# Substitutions in a minibinder against a cystatin domain protein from Dreissena polymorpha

Target, a cystatin domain-containing protein: MAAISCKILALTALVTMVQASSLSSFTLGGKEPMDSNDLEVDEIANFAANDIGSEYSVESVLKAQKQLVNGINYFLTIRISKSESIQARTCDVLVFNPPGTESYSLTSFSCY

Starting design, an 81-residue minibinder: NEEELESLSEEEQFEIFREKSVEQVKEALKRAEEHPNYLIGVKVGKYEARFLIENGKAVPHSKTNDLPIEVGDEVFRFPKQ

Folding the sequences together gives this model.
Amino acid sequence: MAAISCKILALTALVTMVQASSLSSFTLGGKEPMDSNDLEVDEIANFAANDIGSEYSVESVLKAQKQLVNGINYFLTIRISKSESIQARTCDVLVFNPPGTESYSLTSFSCY
Amino acid sequence: NEEELESLSEEEQFEIFREKSVEQVKEALKRAEEHPNYLIGVKVGKYEARFLIENGKAVPHSKTNDLPIEVGDEVFRFPKQ
Repeated sequence: MAAISCKILALTALVTMVQASSLSSFTLGGKEPMDSNDLEVDEIANFAANDIGSEYSVESVLKAQKQLVNGINYFLTIRISKSESIQARTCDVLVFNPPGTESYSLTSFSCY
Repeated sequence: NEEELESLSEEEQFEIFREKSVEQVKEALKRAEEHPNYLIGVKVGKYEARFLIENGKAVPHSKTNDLPIEVGDEVFRFPKQ
């Protein structure tokens, strides 16, 4: 787990350190907050909930960030519930939009 | 990192998938004391697994691709089929 991650982390750390000293308000590859009223946020949240389970709908989006990579990573914290239940779960989701596409992929999630 | 994942061999993609799955399961097990029904998922390329944390143990859940997973004091293993 650490071999490939260590190389990537080292390169990211070097770039971040240089960028932080030169551009205090900008971070290359950093996460940027998204407007909760953004239609894209709603679209991504609904995609993630349906991919987790077709019975889920989104109650709210608690946090949304995006990160420019080759494509876009979206990091959302959402509350989802089953249509027949008042029991809601909070999920941290990672959705990827490959460059030049209109498609999404749910690459990881944790519901608690 | 452009189409870097797709340029990797299937064996390399599976290894990344396995490592991320083990890491996420271990994190969920640590936090399961406060969240007894932790549901997690990982997808890398064509490999996908979902786990439910029940009674301090991770068990395979829907969409887990032919990968029986034993979680506990053993190293995670993802045998083909």

## The site

The site centered on the target strand from Thr107 to Cys111, which paired with the binder's first strand through backbone hydrogen bonds at Leu39, Gly41 and Lys43. Target Tyr112 lay at one end, and helical Asp51 and Ile52 lay alongside, facing binder Arg50. All structures and affinity changes described here were computed, and none was confirmed by experiment.

## The strand edge and the target helix

Trial 1 combined E19R with K43F. Binder Glu19 had no stable target contact, while the Lys43 backbone bonded to target Thr107. Predicted affinity decreased sharply, and no reliable complex was modelled. Phenylalanine could in principle keep that bond, so the cause was unclear.

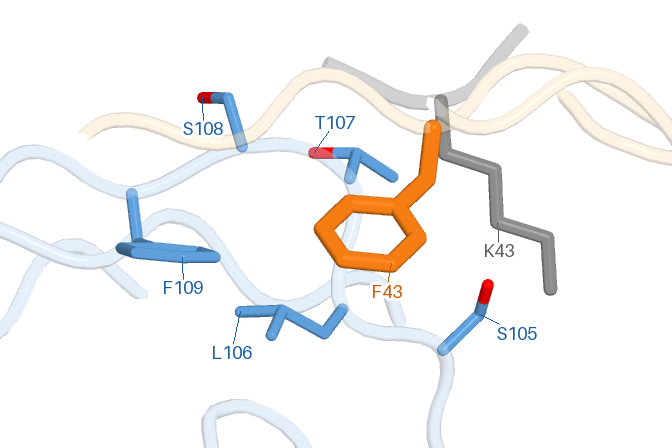
K43F beside target Ser105 to Phe109, with the old side chain gray, the new one orange and target residues blue. Each close-up shows one of several predicted models, with close polar atoms joined by dashes; the description keeps to bonds found in a majority of the models.

Trial 2 paired E19M with R50W. Binder Arg50 had formed a salt bridge with target Asp51, hydrogen-bonded to the Asp51 and Ile52 backbone, and rested against Ile52 and Phe109. Predicted affinity again fell steeply, leaving the binding mode unresolved. A rigid, uncharged indole may fit this partly polar patch poorly.

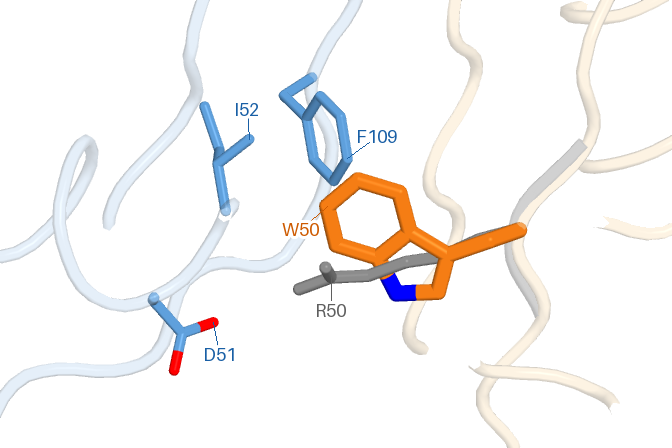
R50W, overlaid on the earlier pose, near target Asp51, Ile52 and Phe109.

## The N-terminus and the paired strand

Trial 3 introduced E3S, K20R and Q24K. Binder Glu3 grazed target Asn70, Lys20 made no lasting contact, and Gln24 hydrogen-bonded to target Ser110 and the Phe109 backbone. Predicted affinity increased, and this design became the current lead. Ser3 packed against Asn70 and bonded to its backbone, binder Glu2 gained target Phe96, and Lys24 kept only the Ser110 bond. Better N-terminal anchoring was a plausible cause, although no substitution was isolated.

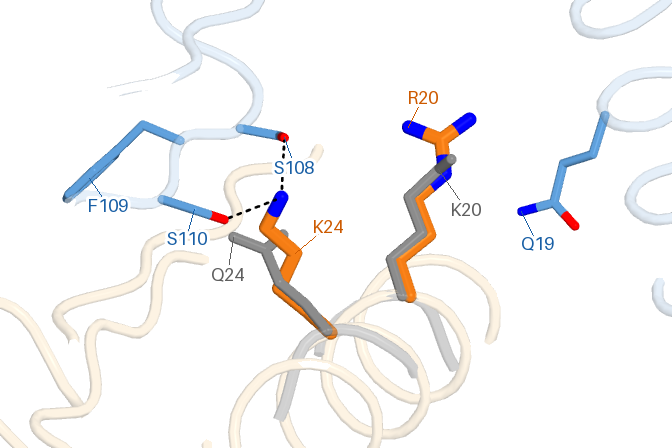
Q24K and K20R near target Gln19 and Ser108 to Ser110, with the old binder overlaid on the new pose.

Trial 4 made S3Y and L39V, replacing the serine on target Asn70 and a leucine that packed against target Phe109 and paired with Cys111. A large decrease in predicted affinity followed, with no dependable pose. Valine may be too short to cover Phe109.

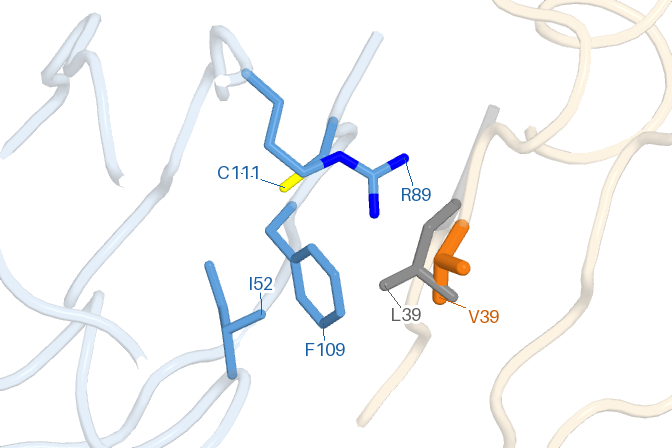
L39V, overlaid on the earlier pose, near target Ile52, Arg89, Phe109 and Cys111.

Trial 5 comprised S3Q, I16L and K43T. Binder Ser3 held target Asn70, Ile16 lacked a steady contact, and Lys43 both bonded to and packed against target Thr107. Predicted affinity dropped markedly. Gln3 only brushed target Phe96, and Thr43 retained the backbone bond without the packing. Weakening both sites together may have been costly.

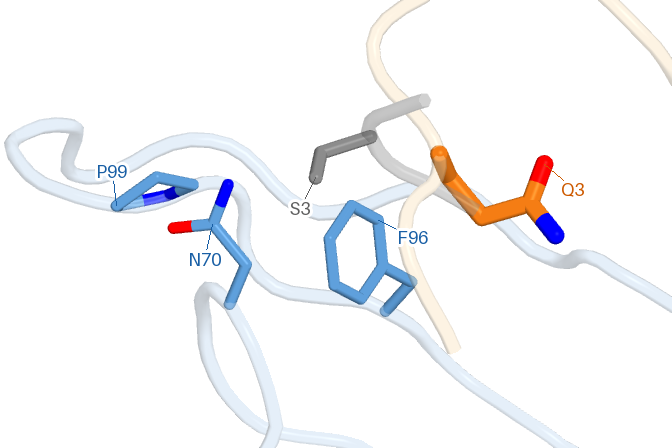
S3Q near target Asn70, Phe96 and Pro99.

In trial 6, E19Q, H35K and K43R changed a noncontacting glutamate, the histidine against target Tyr112 and the lysine on target Thr107. Predicted affinity decreased greatly. Arg43 gained a salt bridge to target Asp51 and a bond to the Leu106 backbone, but the binder shifted, Lys35 left Tyr112, and binder Lys24 and Tyr38 lost target Ser110. The new bonds apparently did not offset these losses.

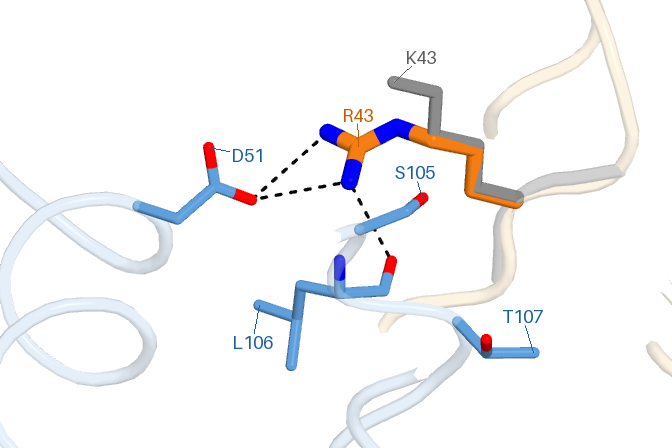
K43R near target Asp51 and Ser105 to Thr107.

Trial 7 tested N1H, E2S and I40E. Binder Asn1 had lain against target Val69 and Asn70, Glu2 against Phe96 and Thr107, and Ile40 against Ser110. The decrease in predicted affinity was large, and the binder could not be placed with confidence. Partly burying a charge at position 40 was one possible cause.

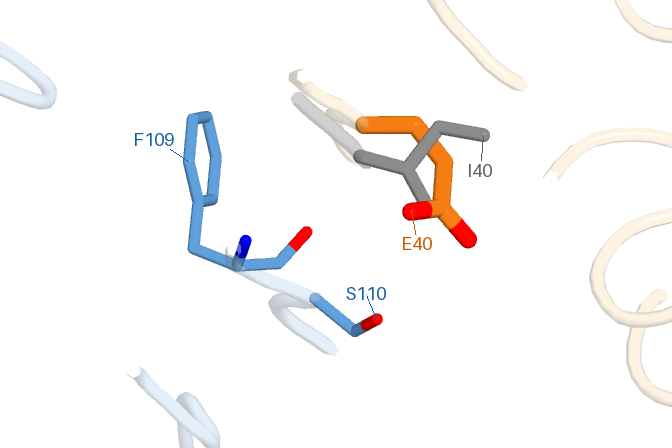
I40E, overlaid on the earlier pose, near target Phe109 and Ser110.

Trial 8 applied S3V and K63E to the serine on target Asn70 and a lysine just reaching target Asp51. Predicted affinity was essentially unchanged, so the current lead stood. Val3 lost the hydrogen bond but packed against target Asn70, Phe96 and Pro99, perhaps compensating. Glu63 made no stable contact, and binder Arg50 lost its salt bridge.

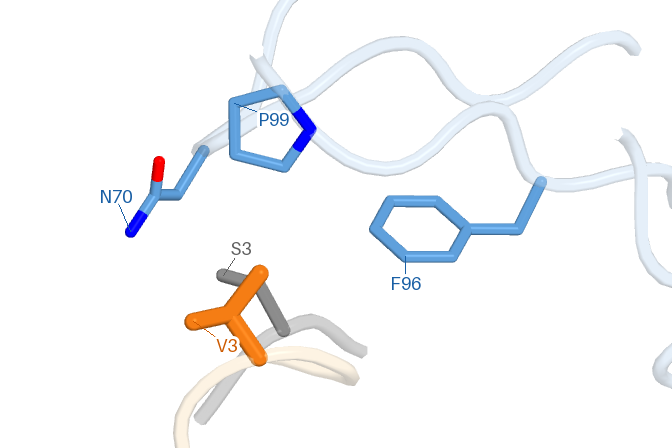
S3V near target Asn70, Phe96 and Pro99.

Trial 9 brought in E2F, S3H and E12F. Binder Glu2 had touched target Phe96 and Thr107, Ser3 had touched Asn70, and Glu12 had no regular partner. Predicted affinity fell heavily. Without a credible pose, the effects of the three new rings could not be separated.

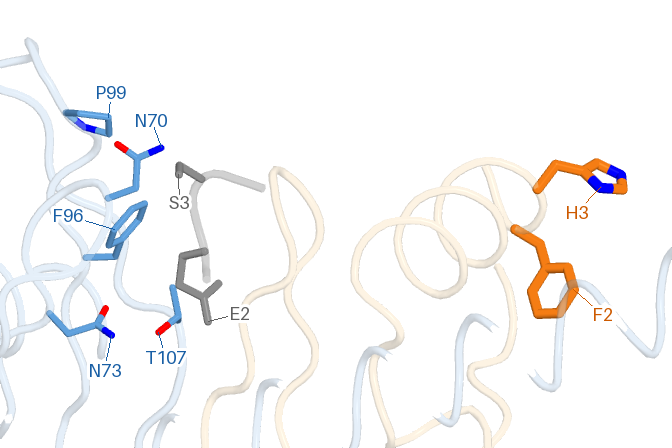
S3H and E2F, overlaid on the earlier pose, near target Asn70, Asn73, Phe96, Pro99 and Thr107.

Trial 10 joined N1H, at the residue on target Val69 and Asn70, with L39I, at the residue on target Phe109 and Cys111. Predicted affinity decreased sharply. His1 preserved its contacts, whereas Ile39 kept the Cys111 bond but lost Phe109. Binder Tyr38 gained packing on Cys111, while Ser3 lost its packing and Arg50 its salt bridge. Together with L39V, this suggested that β-branched residues suit position 39 less well than leucine.

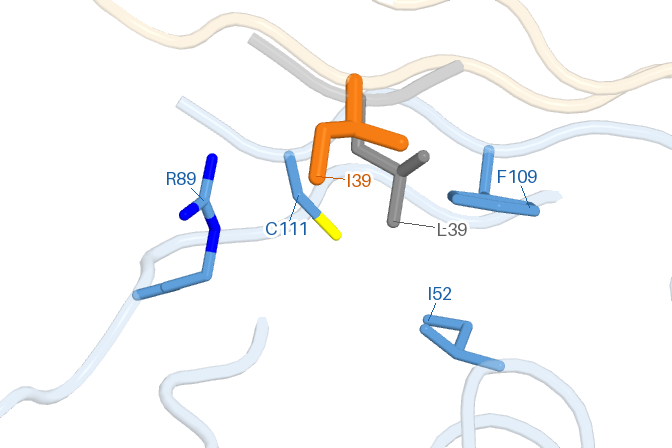
L39I near target Ile52, Arg89, Phe109 and Cys111.

## Around target Tyr112, Asp51 and Asn70

Trial 11 combined E12T, Y38S and R50I. Binder Glu12 had no stable contact, Tyr38 packed against target Ser110 and Tyr112, and Arg50 engaged target Asp51, Ile52 and Phe109. Predicted affinity held roughly level, and the variant was not adopted. Ser38 skimmed target Arg89, Cys111 and Tyr112, and Ile50 skimmed Phe109. Binder Ser3 lost its packing and Lys24 its bond, but Glu48 no longer lay near Asp51. Relief of that repulsion may have balanced the losses.

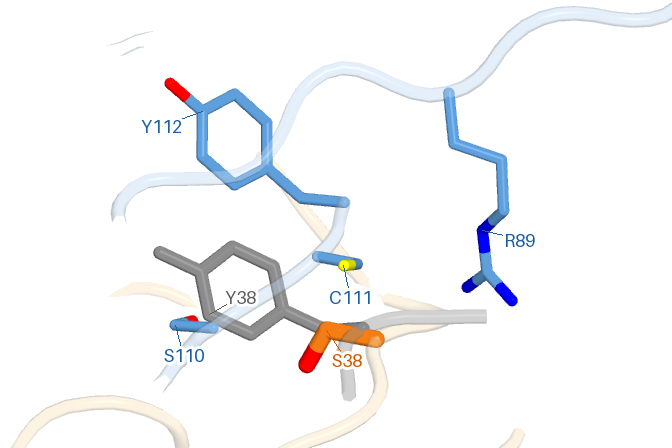
Y38S near target Arg89 and Ser110 to Tyr112.

Trial 12 made S3T and E12K, altering the serine on target Asn70 and a noncontacting glutamate. No appreciable change in predicted affinity resulted, and the current lead remained. Thr3 kept the Asn70 contacts and added target Pro99, consistent with a conservative exchange, while Lys12 found no partner.

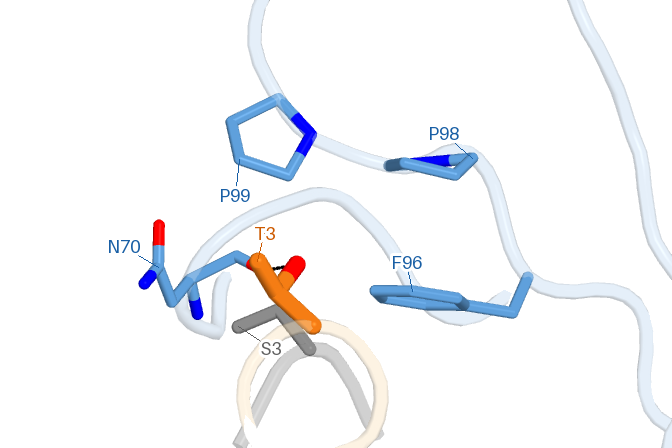
S3T near target Asn70, Phe96, Pro98 and Pro99.

Trial 13 introduced E12F, V42L and R50F. Binder Glu12 made no steady contact, Val42 grazed target Thr107, and Arg50 bridged to target Asp51. Predicted affinity decreased steeply, with no reliable pose. Since isoleucine had been tolerated at position 50, aromatic bulk seemed a likelier problem than lost charge alone, although E12F may have contributed.

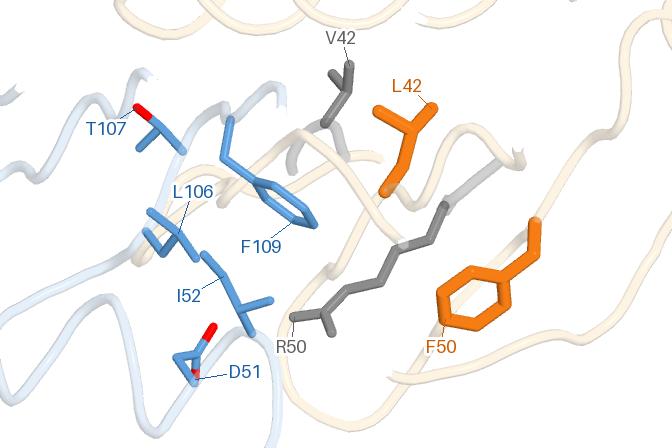
R50F and V42L, overlaid on the earlier pose, near target Asp51, Ile52, Leu106, Thr107 and Phe109.

Trial 14 paired Y38S, at the tyrosine on target Ser110 and Tyr112, with L52R, at a binder leucine lacking stable target contact. Predicted affinity increased, and both substitutions entered the current lead. Ser38 lightly touched target Arg89, Cys111 and Tyr112, and Arg52 made no lasting contact. The contacts did not explain the gain.

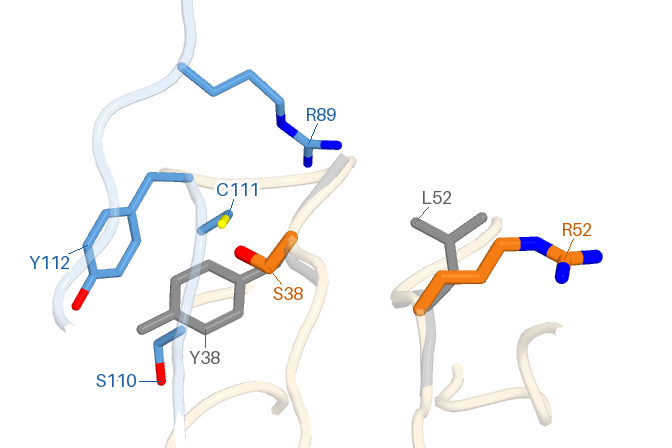
Y38S and L52R, with target Arg89 and Ser110 to Tyr112.

## The N-terminus and the flanks of the strand

Trial 15 tested S3Y and V42L. Binder Ser3 bonded to target Asn70, and Val42 brushed target Thr107 and Ser108. Predicted affinity stayed about the same, and neither substitution was kept. Tyr3 traded the bond for packing across target Asn70, Phe96 and Pro99, Leu42 remained marginal, and binder Lys43 lost its Thr107 packing. Tolerance of tyrosine here pointed toward L39V as the main liability in trial 4.

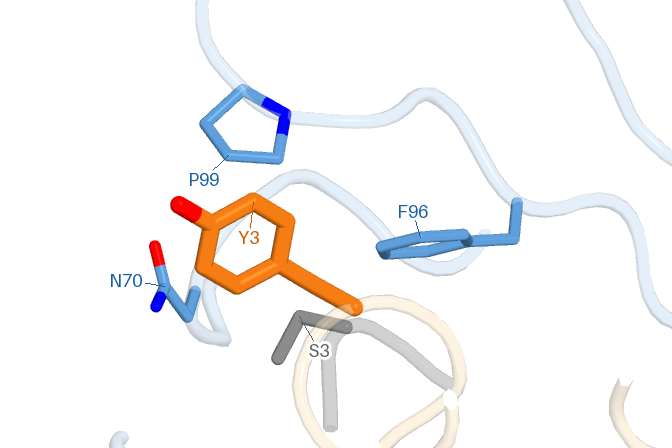
S3Y near target Asn70, Phe96 and Pro99.

Trial 16 comprised N1Y, H35K and R50Y, at residues contacting target Val69, Tyr112 and the Asp51 patch, respectively. Predicted affinity suffered a large decrease. Tyr1 only grazed target Asn70, Lys35 kept Tyr112, and Tyr50 kept Phe109 but no polar bonds. The binder shifted, losing packing at Ser3, Ile40 and Lys43, again consistent with a poor aromatic fit at position 50.

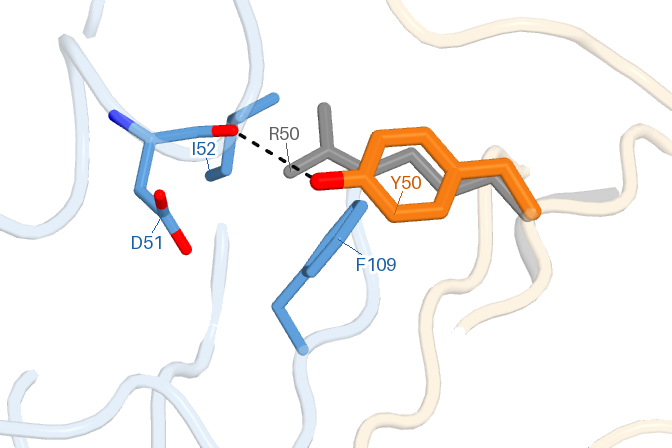
R50Y near target Asp51, Ile52 and Phe109, with the old binder overlaid on the new pose.

In trial 17, S3E, K24Q and K63L removed side chains that hydrogen-bonded to target Asn70, Ser110 and Asp51, respectively. Predicted affinity decreased. Glu3 bonded to Asn70 and touched target Pro99, but Gln24 barely reached target Ser108 and Leu63 lost contact. In the shifted pose, binder Arg31 gained target Ser110 and Arg50 gained packing on Ile52. Losing the Arg50 salt bridge and the packing at binder Ile40 and Lys43 probably outweighed those gains.

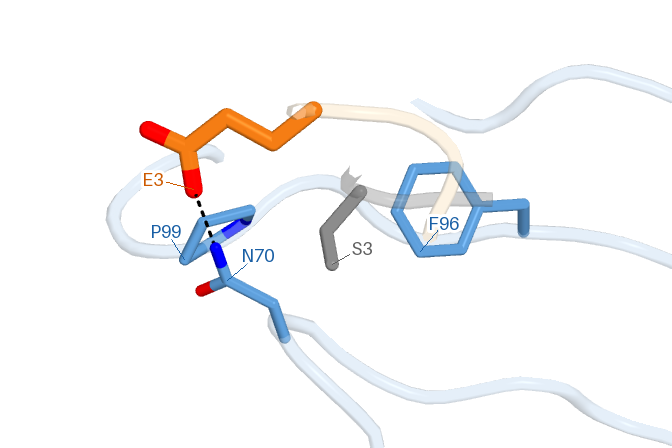
S3E near target Asn70, Phe96 and Pro99.

Trial 18 made E2T, H35Q and K43P, at residues resting on target Phe96, Tyr112 and Thr107, respectively. Predicted affinity fell sharply, and no trustworthy pose emerged. Proline lacks a backbone NH and distorts strands, so it likely disrupted the pairing.

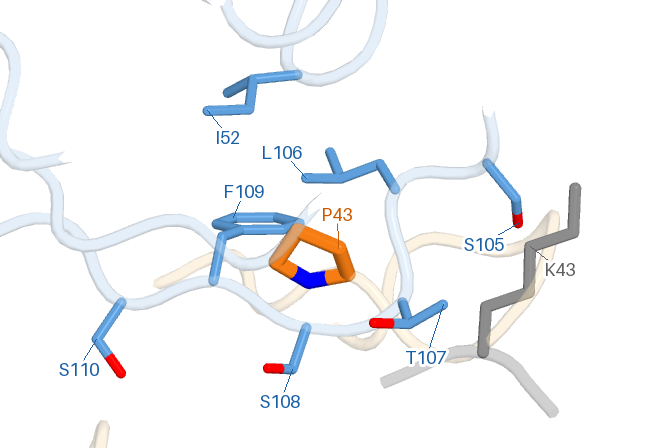
K43P, overlaid on the earlier pose, near target Ile52 and Ser105 to Ser110.

## The whole interface

The best design came from trial 14 and carried E3S, K20R, Q24K, Y38S and L52R. Its interface was modelled confidently, with a large increase in predicted affinity over the start.

Final design: NESELESLSEEEQFEIFRERSVEKVKEALKRAEEHPNSLIGVKVGKYEARFRIENGKAVPHSKTNDLPIEVGDEVFRFPKQ

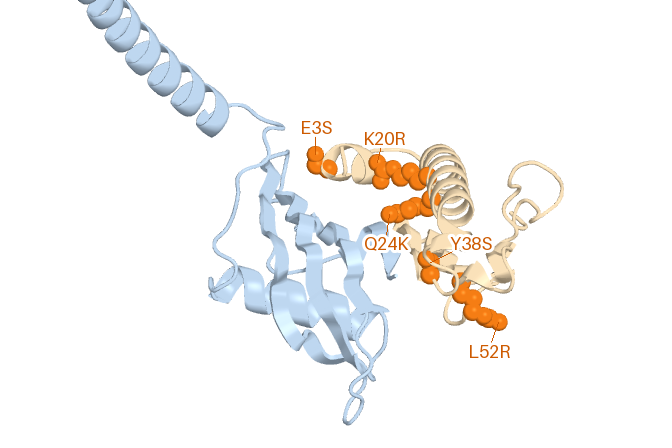
The final complex, with the target pale blue, the binder pale orange and side chains differing from the start as orange spheres.

The predictions favored a binder strand pairing through positions 39, 41 and 43 with target Cys111, Phe109 and Thr107. Preferred side chains were leucine at 39 against Phe109, isoleucine at 40 and lysine at 24 against Ser110, lysine at 43 along Thr107, and histidine at 35 against Tyr112. Binder Arg50 suited the Asp51 patch, although its salt bridge was not indispensable, and a small serine sufficed at 38. At the N-terminus, Asn1 and Glu2 covered target Val69 and Phe96, while position 3 accepted either a small hydroxyl bonding to Asn70 or a valine or tyrosine packing on Phe96 and Pro99.

The predictions disfavored aromatics at binder position 50, β-branching at 39, a charge at 40 and replacement of Lys43, especially by proline. Because every trial combined substitutions, these preferences remain inferences.